# Tuning a minibinder against a bacterial cation transporter

The target is a bacterial cation transporter.

Target sequence: MMNQYTHEEVVDVFLDHIRYLAIVHHVTGRIRVKAGWDAVKTLAKTGTSEIERVIGMIPGIHDYRVNKKALSVVIEYDPAVLPFSLWEDVGRLKDYPLHRDEVRERLLAILQGDKGGE

Starting binder: PSFFSSMSPEALRAFLLLFPGAVFLIIYAALNRDDGGDPYVRYRKPGAPPPTAEEERQDARNDARDDAEARQ

Structure prediction before any mutation:
């Protein structure tokens, strides 16, 4: 399934969707993320049976708890797999709205493994 | 300047592809769950033990913070 997508498609999908998420509170191993209602509704056609499969494909995620009133989720994760700095980098994307191309190129370079820039 | 560089490329790819969608899906599924109006829904791995009293206290602190921030 994940092999169907080019690195460019993966990065572009991420950058298109991440803007609807906000990190509200973060300590090591436990992060709270808030979502917009319009983005949540976009998933209306996805069945609940896919939720376990999709989540199980993300390494390092252990547990999640939703606050329906706030449209937020608290995620418990393994910092050895998903480093604290990963989540902080995601939060900083709001500070770089004019730098989407720079973020895109950095992510692509990592996924392609710098050797391609010979 | 080590932006996203702390992960293997394979793990990062999975995260980028799936994480935002997983958050939307988790929240959507919780909103459609028939739970008698409980504002909080937990998803645990199949067979996982129920939350401990300490975990419930942590959740309550987090919920209070979340509710207070929502009133701002």
């Amino acid at each position: 399934m994940m092999n169907q997508y080019t690195h460019e498609e993966v990065v572009d999908v991420f950058l298109d969707h991440i803007r609807y998420l906000a990190i509200v509170h973060h300590v090591t191993g436990r992060i709270r993320v808030k979502a917009g209602w319009d983005a949540v509704k976009t998933l209306a056609k996805t069945g609940t049976s896919e939720i376990e499969r999709v989540i199980g494909m993300i390494p390092g995620i252990h547990d999640y708890r939703v606050n329906k009133k706030a449209l937020s989720v608290v995620i418990e994760y393994d910092p050895a797999v998903l480093p604290f700095s990963l989540w902080e980098d995601v939060g900083r994307l709001k500070d770089y709205p004019l730098h989407r191309d720079e973020v895109r190129e950095r992510l692509l370079a990592i996924l392609q493994g710098d050797k391609g820039g010979e | 300047p080590s932006f996203f560089s702390s992960m293997s490329p394979e793990a990062l790819r999975a995260f980028l592809l799936l994480f935002p969608g997983a958050v939307f899906l988790i929240i959507y599924a919780a909103l459609n769950r028939d739970d008698g109006g409980d504002p909080y829904v937990r998803y645990r791995k199949p067979g996982a033990p129920p939350p401990t009293a300490e975990e419930e206290r942590q959740d309550a602190r987090n919920d209070a913070r979340d509710d207070a921030e929502a009133r701002q």

All structures and binding effects described here come from computation rather than measurement.

## Helix contacts and the hydrophobic surface

The first variant applies R13F/Y40D to the starting binder, our initial template. Binder R13 hydrogen-bonds to the backbone of target M2 and Y5, while binder Y40 rests against target R65 and N67. Predicted summary for R13F/Y40D: a setback, so the template stands. F13 touches target M2, H7 and V10 without those hydrogen bonds, and D40 forms a salt bridge with target R65. The new bridge may not repay the lost bonds and aromatic packing, though either mutation could be responsible.

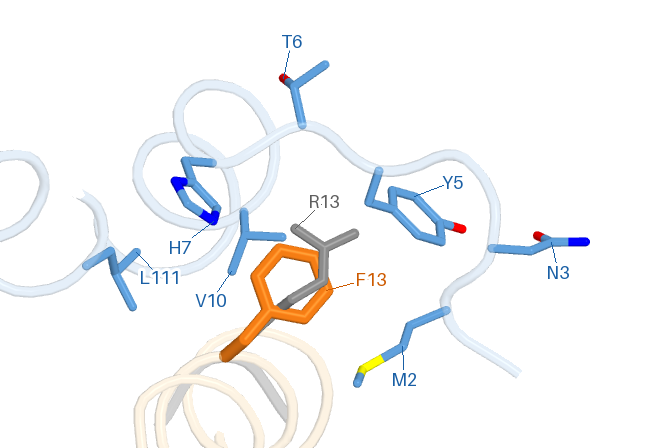
Binder R13F near target M2, Y5, H7 and V10, with the old side chain gray, the new one orange and target residues blue. Only one of the repeated predictions is pictured each time, with dashes for its possible hydrogen bonds; some don't hold up in repeat predictions, and the text doesn't count them.

G21R/A70L changes one residue in each binder helix, neither in lasting contact with the target. Its binding outlook is computed as likely positive, and it becomes the template. R21 still finds no stable partner, but L70 meets target K69. Leucine against the hydrocarbon stem of lysine is a plausible source of the gain, although the two mutations are not tested separately.

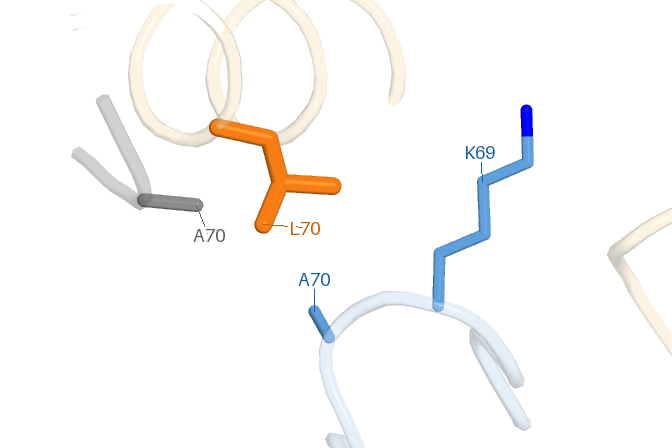
Binder A70L beside target K69 and A70, with the old binder laid onto the new pose.

L18M/F19T alters the first helix, where L18 touches target M57 and I58, and F19 sits among target I18, I61, I75 and W87. In the prediction, the pair neither helps nor hurts binding and is set aside. M18 adds target V54, while the smaller T19 keeps only W87. Gains and losses in packing may cancel.

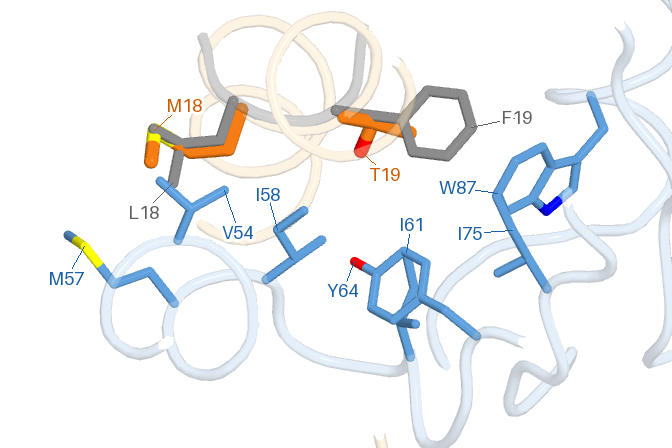
Binder L18M/F19T among target V54, M57, I58, I75 and W87.

L17A trims a leucine that lies against target V10. Predicted summary: a neutral change, leaving the template as it is. Alanine only grazes V10, suggesting that this leucine contributes little.

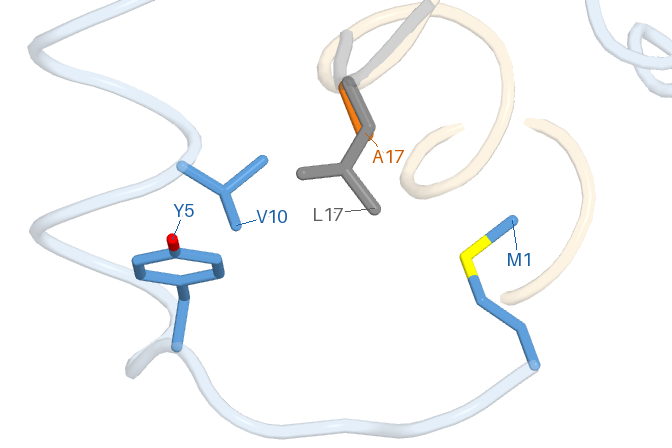
Binder L17A near target M1, Y5 and V10.

L16W/L18Y enlarges two leucines, the first touching target V10 and F14, the second target M57 and I58. The modelled binding outlook is likely neutral, and both leucines stay. Y18 keeps the same partners, and W16 additionally reaches target V11, L107, I110 and L111. Binder L12 loses those last three, so tryptophan may simply take over surface that was already covered.

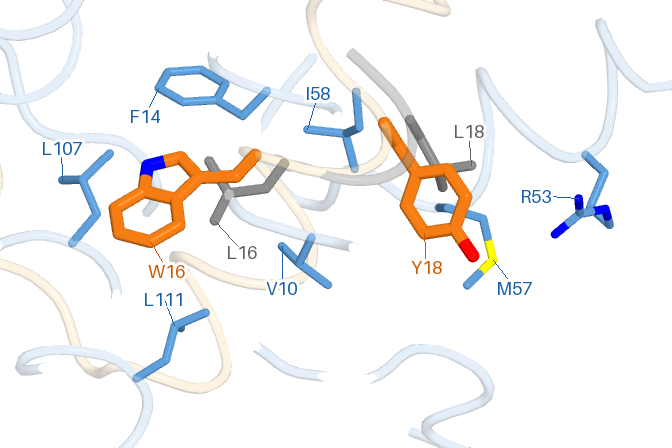
Binder L16W/L18Y with target V10, F14, M57, I58, L107 and L111.

L31Y/D34V replaces a leucine touching target W37, K68 and L71, and a loop aspartate with no consistent partner. Evaluated computationally, it leaves binding about the same and is not kept. Y31 retains only W37, and V34 remains unengaged. Binder Y28 picks up target W37, perhaps offsetting the loss.

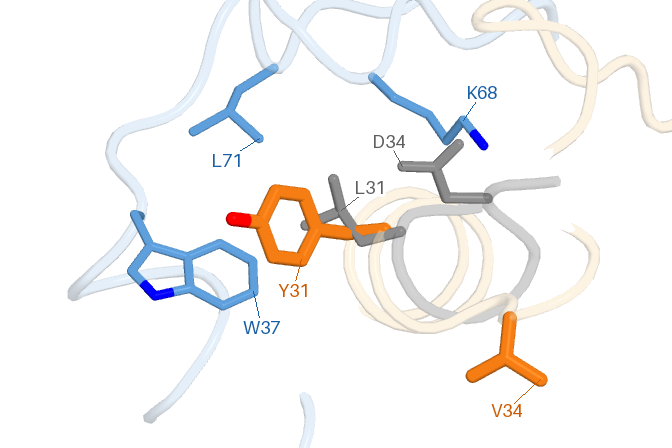
Binder L31Y/D34V with target W37, K68 and L71.

L16T/D34T revisits the leucine on target V10 and F14, along with the same free aspartate. The predicted summary is again a neutral change, so the template holds. T16 touches target V11 and F14, while T34 has no steady contact. Position 16 appears tolerant of size, with leucine, tryptophan and threonine all reaching F14.

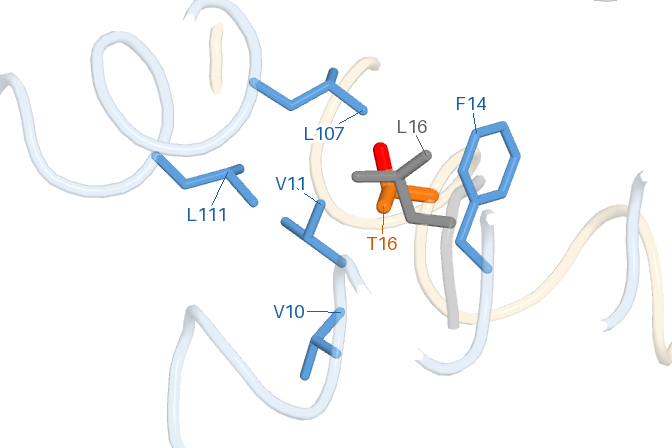
Binder L16T beside target V10, V11 and F14.

## The polar patch around target R32 and N67

P39Q/D66E changes a loop and the second helix. Binder P39 shares a backbone hydrogen bond with target K68 and touches K69. Binder D66 forms a salt bridge with target R32 and a hydrogen bond with N67. The computed binding outlook is likely positive, making this the new template.

Those interactions survive, Q39 adds a hydrogen bond to target N67, and E66 touches target A70 and hydrogen-bonds to S72. Glutamine offers an amide that proline lacks, and glutamate carries aspartate's charge farther out. Either or both may account for the gain.

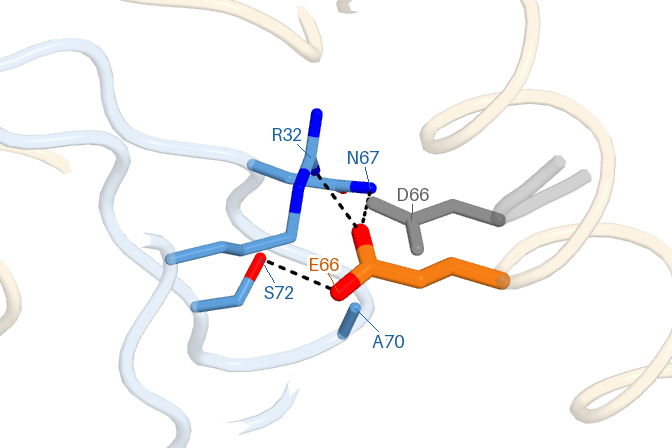
Binder D66E among target R32, N67, A70 and S72.

R44Y/E66W puts aromatic rings in place of an arginine lying on target D63 and the glutamate bonded to target R32, N67 and S72. The pair is predicted to hurt binding severely and is discarded. Y44 still touches D63. W66 leans on target R30, R32 and V74, but the salt bridge and hydrogen bonds are gone. Losing that network is a likely cause, though R44Y may contribute.

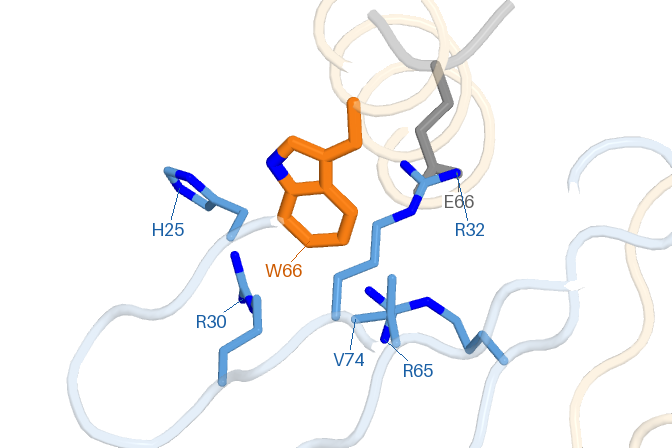
Binder E66W near target R30, R32 and V74, with the old binder laid onto the new pose.

## The first helix and the N-terminal loop

F19L/Y28E replaces two aromatics: F19 contacts target I18, I75 and W87, and Y28 contacts target V40 and A44. Predicted summary: a neutral change, not carried forward. L19 touches target I58 and W87, and E28 keeps A44. As the earlier threonine also suggests, position 19 may not need a ring.

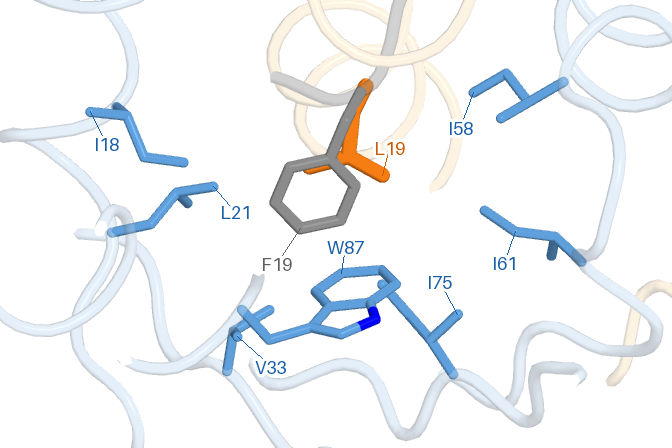
Binder F19L among target I18, I58, I75 and W87.

In F24L/Y43F, the original F24 spans target H17, Y20, L21, A35, A39, V40 and L43. Binder Y43 touches target I55 and pairs with the backbone of Y64. The modelled binding outlook is likely neutral, so the template remains. F43 keeps both interactions and adds target V66, while L24 retains only A39, V40 and L43. The contacts do not explain why so much packing is dispensable.

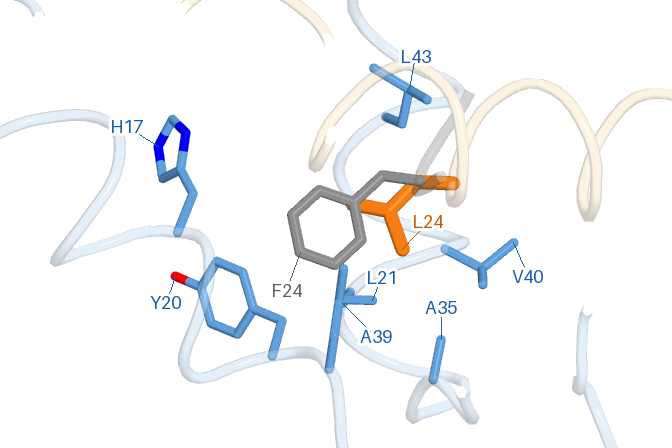
Binder F24L with target H17, Y20, L21, A39, V40 and L43.

F4V/Y40D shrinks a phenylalanine nestled among target L86, D89, V90, L93 and L107, and again replaces the tyrosine on target R65 and N67. Computed binding suffers greatly, and the variant is dropped. V4 touches only target I110, binder S6 loses its hydrogen bond to target S85, and D40 meets R65 without a salt bridge. Valine may be too small to anchor the loop. However, Y40D features in both this setback and the first, so F4V cannot take all the blame on this evidence.

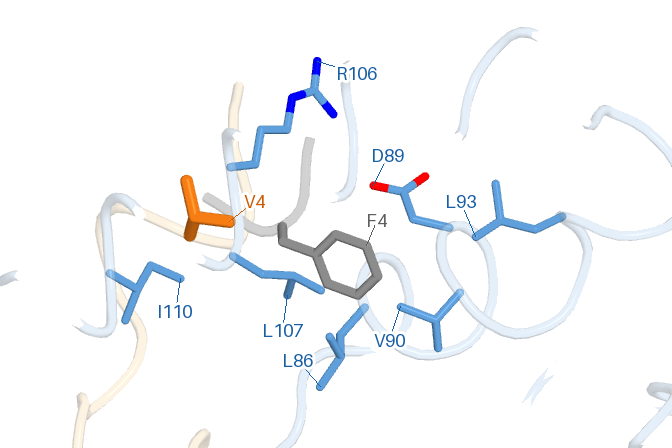
Binder F4V near target L86, D89, V90, L93, L107 and I110.

L12M lengthens a side chain resting on target I110 and L111. In summary, the prediction is neutral, and leucine stays. M12 adds target L86 and L107, but binder F3 and F4 lose contacts, so packing may merely be redistributed.

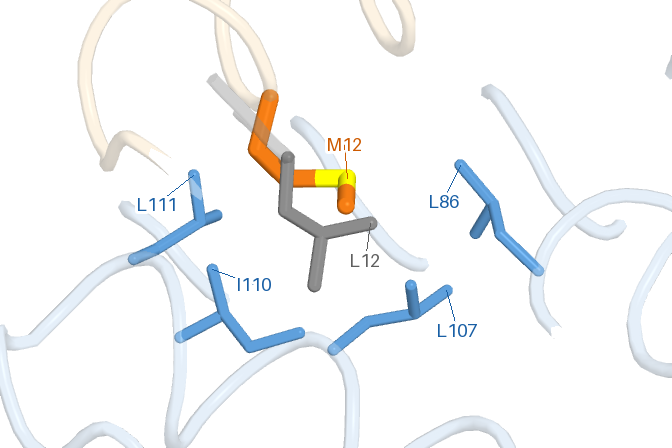
Binder L12M among target L86, L107, I110 and L111.

P9D/A30D places acids near both ends of the first helix. Binder P9 brushes target I110 and L111, while A30 sits on target V66 and hydrogen-bonds through its backbone to K68. The predicted binding outlook is likely negative, and neither mutation is kept. D9 contacts I110, D30 lies against K68 but leaves V66, and binder S6 loses target P83 and S85. Charges beside hydrophobic residues may be costly at either site.

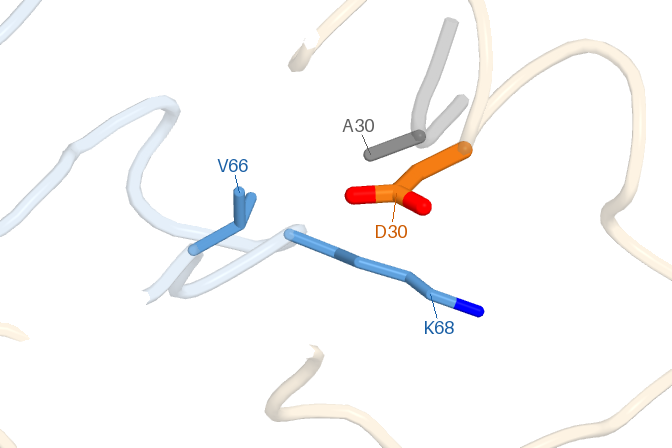
Binder A30D beside target V66 and K68.

## The strand and its neighboring loops

R42D reverses a charge on the binder's strand. R42 forms salt bridges with target D63 and E76, but also lies near the positive target R65. On evaluation, the mutation helps predicted binding and joins the template.

D42 makes neither bridge and sits near the like-charged D63, so its own contacts do not explain the gain. Binder R44, however, acquires a salt bridge with target E76 and a backbone hydrogen bond to D63, despite also nearing target R30. Less repulsion from R65 and a better-placed R44 may outweigh the costs.

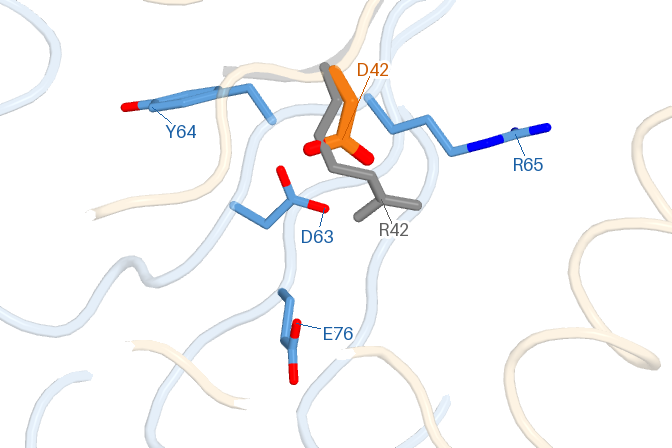
Binder R42D with target D63, Y64, R65 and E76.

K45G/L70I removes a lysine side chain that touches target I61 and H62 and hydrogen-bonds to the I61 backbone. It also reshapes the leucine on target K69. Predicted summary: a setback, so the template is unchanged. G45 keeps only a backbone hydrogen bond with H62, whereas I70 holds K69 and adds target A70. Lost lysine contacts and glycine's flexibility are plausible causes, though L70I is not ruled out.

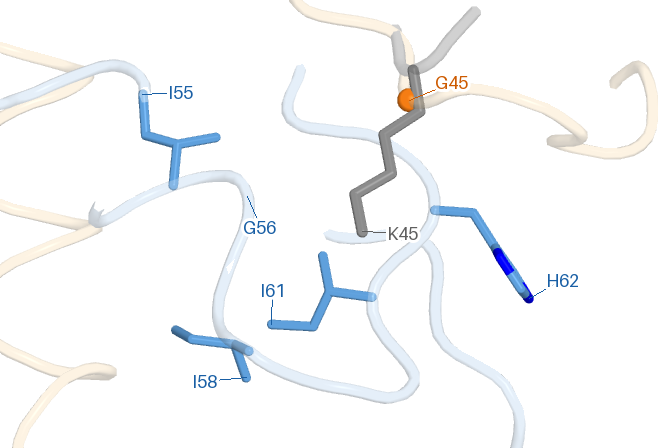
Binder K45G near target G56, I61 and H62.

## The interface as a whole

The best design carries G21R/P39Q/R42D/D66E/A70L. It is predicted to bind far better than the starting binder, with a confidently modelled interface.

Final binder: PSFFSSMSPEALRAFLLLFPRAVFLIIYAALNRDDGGDQYVDYRKPGAPPPTAEEERQDARNDAREDAELRQ

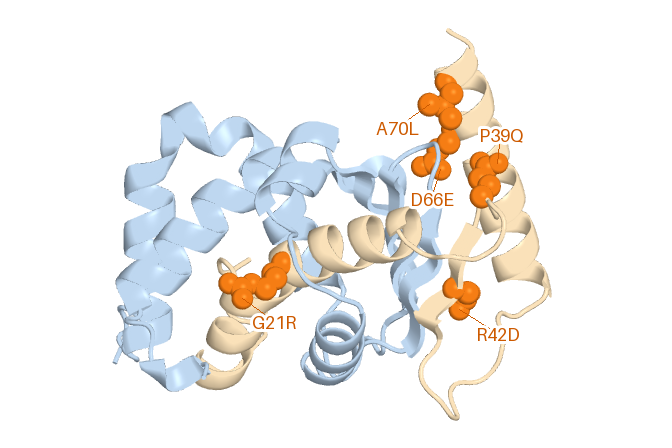
The whole final complex, with the target pale blue, the binder pale orange and side chains that differ from the start as orange spheres.

The predictions favor a largely hydrophobic first helix laid across target F14, L21, V40, I58 and W87. Binder positions 12, 16, 17, 18, 19 and 24 tolerate the substitutions tried, mostly in pairs, and extra bulk brings no clear benefit. Nearby, the models favor keeping a large hydrophobic residue at binder position 4, a hydrogen-bonding arginine at 13 and a small nonpolar residue at 30.

On the polar side, they favor backbone pairing with target H62, Y64, V66 and K68, supported by binder Q39, Y40, R44 and K45. Aspartate over arginine at binder position 42 is the only gain traced to a single mutation. In the second helix, the preferred combination has glutamate at 66 facing target R32, N67 and S72, and leucine at 70 against target K69.

The changes to avoid, all inferred from paired mutations, are shrinking binder F4 or K45, placing aromatics at 13, 44 or 66, and introducing aspartate at 9, 30 or 40.